The target was a DUF1076 domain-containing protein from Enterobacteriaceae, possibly a single domain of it. Its site consisted mainly of loops and an adjoining helix, and the binder was a nanobody.

Target sequence: MADSVENQLNGGNSFLDVFSTYMGQVISEFMHSNDNRIELLQRRLHSCSFLVNIEEMSYIDEALQCPITLAIPQRGVFLRNAEGSRVCSLYDEMALSRIINDGMHHPLSREPITLSMLVAREQCEFDCSIGHFTVRSDCYSV

Starting nanobody: QVQLVESGGGLVQAGGSLRLSCAASGSISSFDSEGWYRQAPGKQRELVAAIFSNHYTFYADSVKGRFTLSRDNAKNTVYLQMNSLKPEDTAVYYCNVRTDSIYWGQGTQVTVSS

Computed backbone of the complex, before any changes:
């Protein structure tokens, strides 16, 4: 069995050579997968971002503060507070982009940031009864 | 309730260093973030550096590589080591802790002369 494996890896390869090649491939696959995830998240972030209307938003300014910067963003994006949460918060686009690039987990839920957490502006509305932005329940896209 | 007391601000020449301290009193069993914000005259308050509960430290681009955020858990104190200070770093620096609520210190003035 062991001799058969060495013979199939012809070229003078030892078990250590095959193992080293395999581990190199596993590491490469991991790095490429992570880069693709970050790129997809960045595209979603950009597509969901919008200019914050300060005139309209001065009325509810505590709800408009980015959880990272604690300031009202010039360009913002809605992020669900946790995976599957209807409640969302307004983030500064650049600060959130930086967090995604650095592979940081969600600032509030501490879980990995996912595509479904990034929500389009038109899918979120302010719910006065709870004092938070929420995702509309009948939206056909996330 | 949580109370935050900042110290370590002052006047320093460009290229110099300061270390800010933020001592927290009260019961903090867990936190979402803690860190430092600053506000220069006529400007909006901006994030300087914060550490999150996942141990990630976020630095503003303008301070990355010059400022270091650290924590002493035994003293319940957060530090901001500020090196290679520039006149543009002149501001009131505020300590912040976020749990289920947001807590601010009173602020400490940092002035960097050219």
């Amino acid at each position: 069995m062991a001799d058969s494996v060495e013979n199939q890896l012809n070229g003078g390869n030892s078990f250590l050579d095959v193992f080293s090649t395999y581990m190199g491939q596993v590491i490469s696959e991991f790095m490429h997968s992570n880069d693709n995830r970050i790129e997809l998240l960045q595209r979603r972030l950009h597509s969901c971002s919008f200019l914050v209307n300060i005139e309209e938003m001065s009325y509810i300014d505590e709800a408009l503060q980015c959880p990272i910067t604690l300031a009202i963003p010039q360009r913002g994006v809605f992020l669900r507070n946790a995976e599957g949460s209807r409640v969302c918060s307004l983030y500064d686009e650049m600060a959130l982009s930086r967090i995604i690039n650095d592979g940081m987990h969600h600032p509030l839920s501490r879980e990995p940031i996912t595509l479904s957490m990034l929500v389009a502006r038109e899918q979120c509305e302010f719910d006065c009864s709870i004092g938070h932005f929420t995702v509309r329940s009948d939206c056909y896209s996330v | 309730q949580v109370q935050l007391v900042e110290s370590g601000g002052g006047l320093v020449q460009a290229g110099g260093s300061l270390r800010l301290s933020c001592a927290a009193s009260g019961s903090i069993s867990s936190f979402d973030s803690e860190g430092w914000y600053r506000q220069a005259p006529g400007k909006q308050r901006e994030l300087v550096a914060a550490i999150f509960s996942n141990h990630y430290t976020f630095y503003a681009d303008s301070v990355k590589g010059r400022f270091t955020l650290s924590r002493d858990n035994a003293k319940n104190t957060v530090y901001l080591q500020m090196n290679s200070l520039k006149p543009e770093d002149t501001a009131v620096y505020y300590c912040n802790v976020r749990t289920d609520s947001i807590y601010w210190g009173q602020g400490t003035q940092v002035t960097v002369s050219s």

Residues are numbered sequentially along each chain, not by an antibody scheme. All structures and rankings were predictions, with no affinity measurements behind them. Each candidate was built from and compared with the reference, the best design so far, initially the starting nanobody.

## Candidate 1: D32S

D32S, in CDR1, left the ranking about level. The aspartate had formed a salt bridge with target R110, whereas serine only grazed target P107. The charge pair therefore seemed dispensable, but the substitution was not kept.

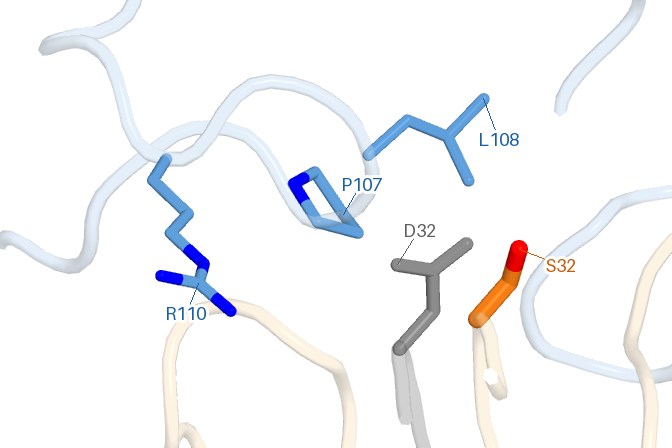
D32S beside target P107, L108 and R110, with the old side chain gray, the new one orange and target residues blue. Throughout, dashed lines are the polar contacts of just the one model drawn; the description keeps to bonds found in a majority of the models.

## Candidate 2: F52I

F52I, in CDR2, ranked far worse. The phenylalanine had rested against target I68 and P107, and with isoleucine no reliable complex was predicted. Both side chains are hydrophobic, so the ring's flat shape probably mattered.

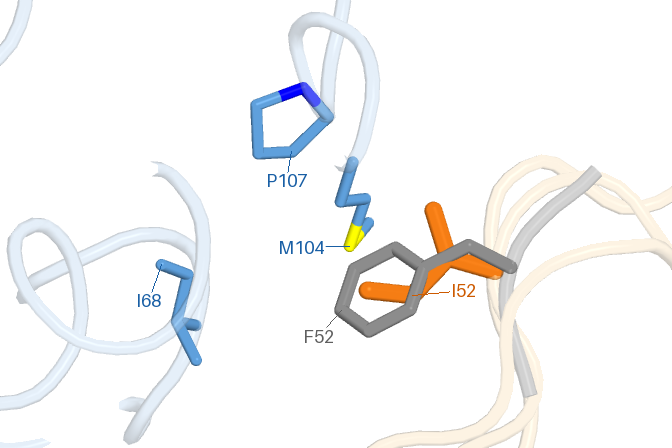
F52I overlaid on the reference pose, with target I68, M104 and P107.

## Candidate 3: F58L

With F58L, also in CDR2, the design ranked far worse. The ring had covered A95, R98 and I99 on the target helix. The variant could not be placed confidently, perhaps because leucine offered too little surface for that patch.

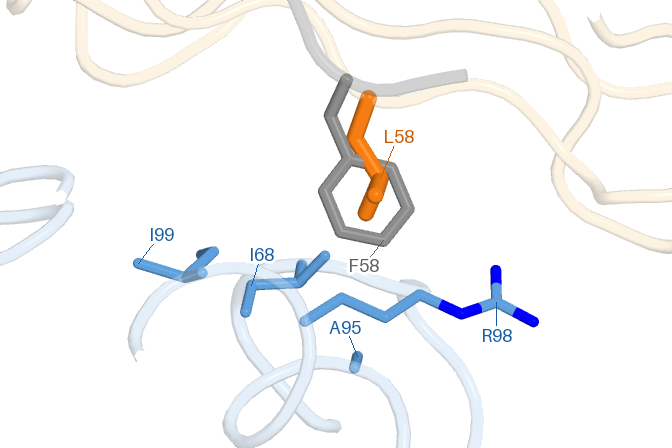
F58L with target I68, A95, R98 and I99.

## Candidate 4: S53A

S53A, in CDR2, ranked better and became the reference. Alanine kept serine's packing against target R110 but gave up its hydrogen bond there, and binder R98 lost a hydrogen bond to the backbone of target P67. These losses did not explain the gain, although a hydroxyl can cost as much to strip of water as its bond repays.

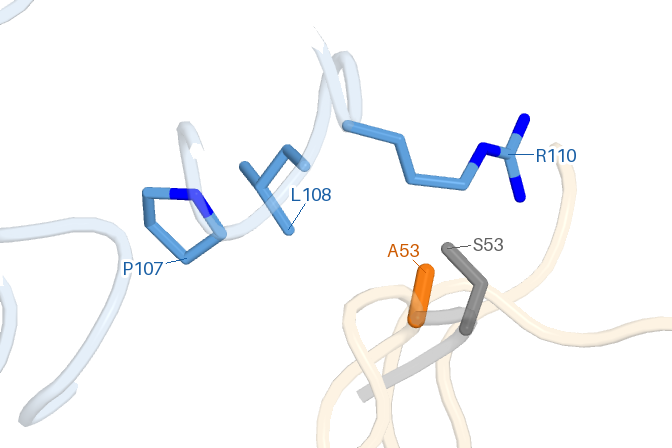
S53A with target P107, L108 and R110.

## Candidate 5: S33I

Adding S33I in CDR1 gave a better ranking, and it was carried forward with S53A. Serine had made no consistent contact, while isoleucine reached target I68, plausibly extending the hydrophobic interface.

Binder F52 also gained target I99, and the starting design's bonds from binder F31 and D32 to target R110 reappeared. Binder N54, Y56 and F58 lost contacts with target H105, I99 and I68, respectively.

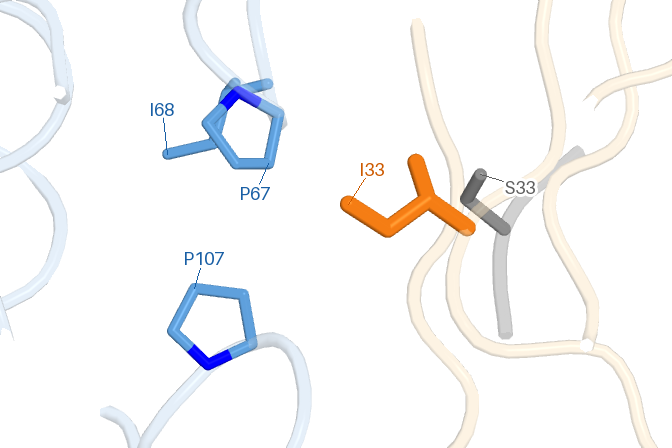
S33I with target P67, I68 and P107.

## Candidate 6: F31Y+F52N

F31Y+F52N ranked far worse. In CDR1, the F31 backbone had hydrogen-bonded to target R110, while binder F52 had lain against target I68, I99 and P107. No dependable pose remained. Polar asparagine seemed a poor match for that nonpolar patch, but neither substitution was tested alone.

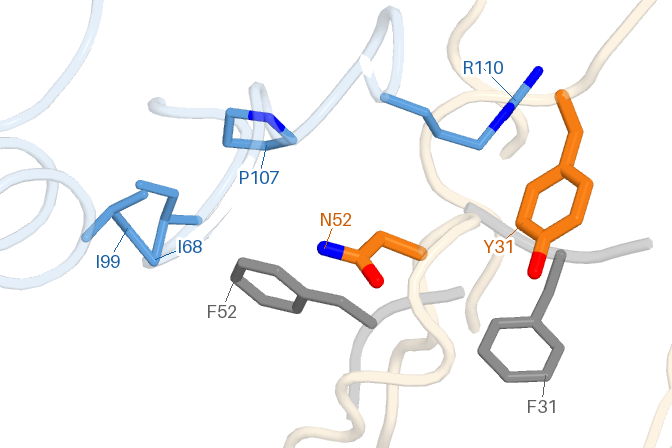
F31Y+F52N with target I68, I99, P107 and R110.

## Candidate 7: Y56L+N96F

Pairing CDR2 and CDR3 substitutions in Y56L+N96F made the ranking far worse. Binder Y56 had hydrogen-bonded to target D102 and packed against it and M104, and binder N96 had touched target L70. Leucine lacks the hydroxyl, and phenylalanine adds bulk. Either could have caused the uncertain placement that followed.

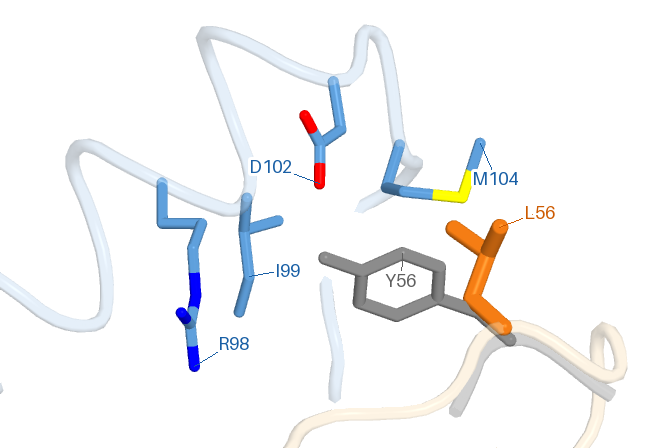
Y56L overlaid on the reference pose, with target R98, I99, D102 and M104.

## Candidate 8: F31Y+Y56G

F31Y+Y56G ranked far worse and yielded no credible complex. Glycine removed both the ring and the hydroxyl that had met target D102 and M104. This again suggested a role for binder Y56, although the change at position 31, beside target R110, may have contributed.

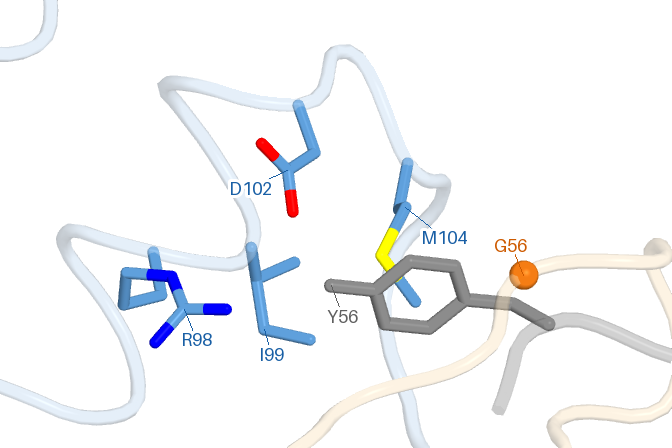
Y56G with target R98, I99, D102 and M104.

## Candidate 9: D32I

The D32I candidate ranked worse. Aspartate had packed against target L108 and paired with R110, whereas isoleucine merely brushed these and P107. Binder A53 also lost target R110, and binder R98 lost target L108. Since serine had been tolerated here, the branched hydrophobic side chain was a likelier cause than the missing charge.

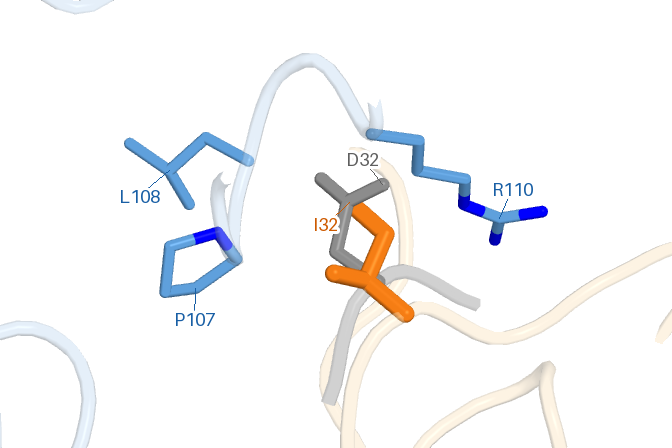
D32I with target P107, L108 and R110.

## Candidate 10: N96E

N96E produced a far worse ranking. Asparagine had sat against target L70, and with glutamate the binder had no well-defined position. Burying a negative charge beside a leucine was probably costly.

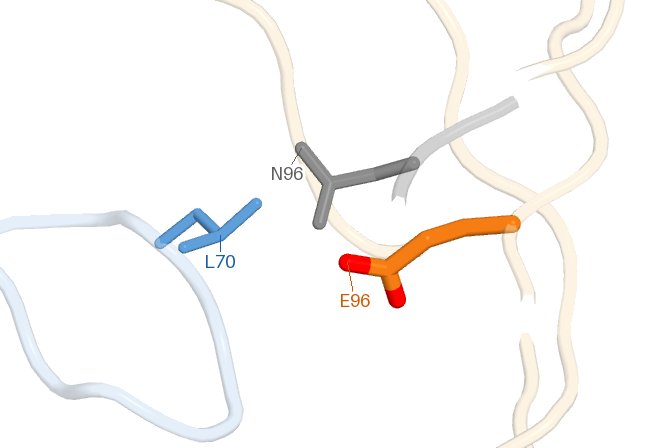
N96E with target L70.

## Candidate 11: F31L

F31L ranked far worse. The backbone hydrogen bond to target R110 gave way to a glancing contact. In CDR3, binder I102 replaced N96 against target L70, and binder R98 traded target L108 for a hydrogen bond to the P67 backbone. Leucine has the same backbone atoms as phenylalanine, so the ring may have acted indirectly, by shaping CDR1.

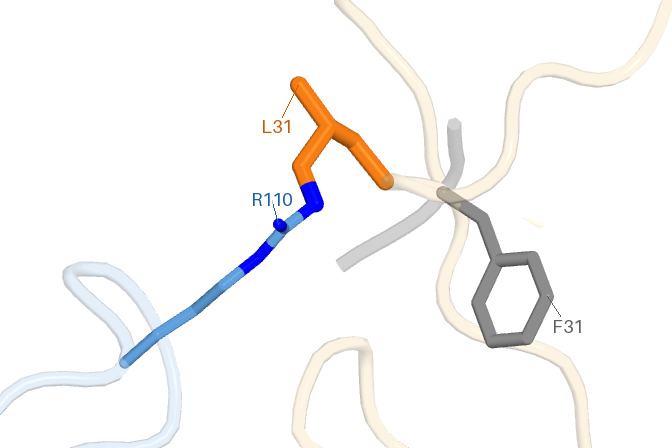
F31L with target R110.

## Candidate 12: F52Y

With F52Y, the ranking was far worse. One added hydroxyl, on the ring that had met target I68, I99 and P107, left the complex unresolved. The patch apparently lacked the room or a polar partner for it.

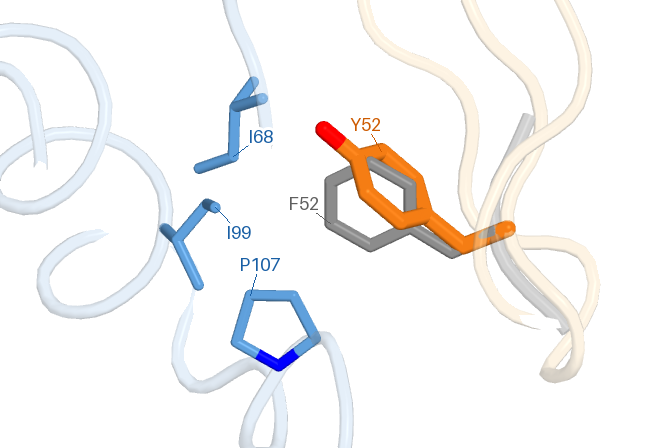
F52Y overlaid on the reference pose, with target I68, I99 and P107.

## Candidate 13: D32G+Y56W

D32G+Y56W ranked far worse, with no trustworthy pose. Glycine removed the side chain that had met target L108 and R110, and may have loosened CDR1. Tryptophan was unlikely to reproduce tyrosine's hydrogen bond to target D102. The two effects could not be separated.

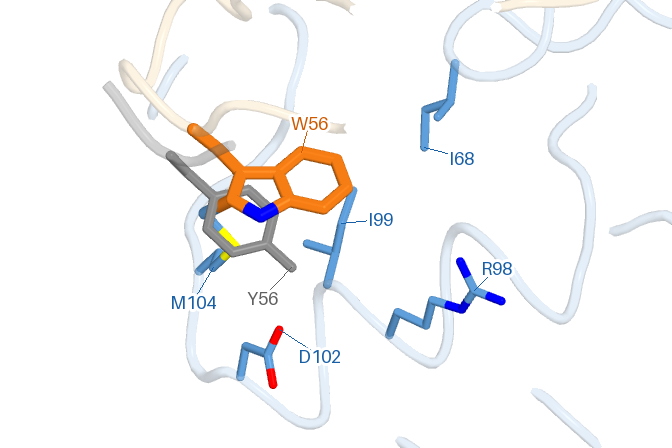
Y56W with target I68, R98, I99, D102 and M104.

## Candidate 14: S30R+F58W

Together, S30R+F58W ranked far worse. In CDR1, a serine that had scarcely reached target R110 became an arginine, bringing two positive charges close. Tryptophan retained the packing on target A95, R98 and I99. Binder N96 lost target L70, and binder R98 exchanged target L108 for the P67 backbone. Repulsion was a plausible cause, but so was the larger ring.

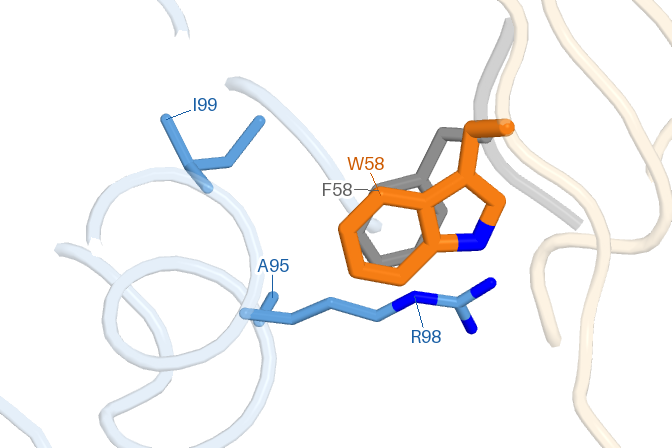
F58W with target A95, R98 and I99.

## Candidate 15: D32S+I102R

D32S+I102R ranked far better and became the reference. In CDR3, isoleucine had hardly reached target L70. Arginine packed against it and hydrogen-bonded to target Q65, as suits a long aliphatic stem with a polar tip. Binder S32 kept target L108 but lost the salt bridge to R110.

Elsewhere, binder I33 gained target P107 and L108, and binder F52 gained target H105. Binder F31 and A53 let go of target R110, and binder Y56 of target M104. D32S alone had been neutral, which pointed to I102R as the main contributor, though that test used an earlier reference.

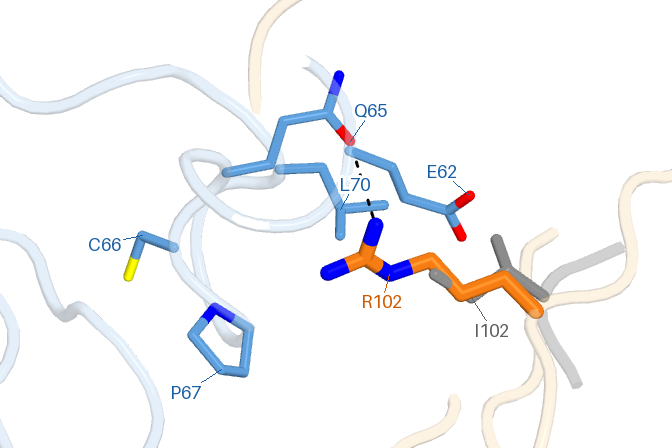
I102R with target E62, Q65, C66, P67 and L70.

## Candidate 16: F52H

F52H ranked far worse. Phenylalanine had by now nestled among target I68, I99, H105, H106 and P107, and histidine gave no convincing arrangement. Its smaller, more polar ring presumably fitted poorly, reinforcing the inference that both shape and hydrophobicity counted here.

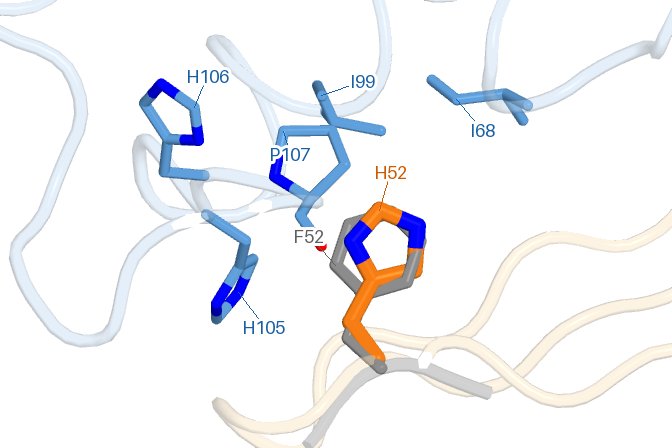
F52H overlaid on the reference pose, with target I68, I99, H105, H106 and P107.

## What the predictions favored

The best design carried D32S+S33I+S53A+I102R. It ranked far better than the start, and its interface was predicted with confidence.

Final nanobody: QVQLVESGGGLVQAGGSLRLSCAASGSISSFSIEGWYRQAPGKQRELVAAIFANHYTFYADSVKGRFTLSRDNAKNTVYLQMNSLKPEDTAVYYCNVRTDSRYWGQGTQVTVSS

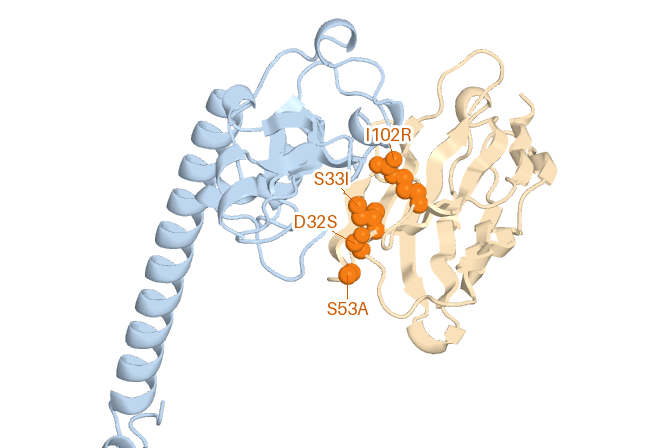
The final complex, with the target pale blue, the binder pale orange and the substituted side chains as orange spheres.

The predictions favored an aromatic CDR2: binder F52 among target I68, I99 and P107, binder F58 on the helix, and probably binder Y56 bonded to target D102, though Y56 was never changed alone. Around this core, they favored a hydrophobic isoleucine at binder position 33, alanine at 53, serine or aspartate at 32, and an arginine at 102 that reached target L70 and Q65. Framework Y37 and W104 also met target L70, and binder D61 paired with target R98, but these went untested.

The substitutions to avoid were isoleucine or a more polar ring at binder position 52, leucine at 31 or 58, isoleucine at 32, a negative charge at 96, and possibly a positive charge at 30. Overall, predicted binding appeared to depend more on well-fitted hydrophobic packing than on polar bonds to target R110.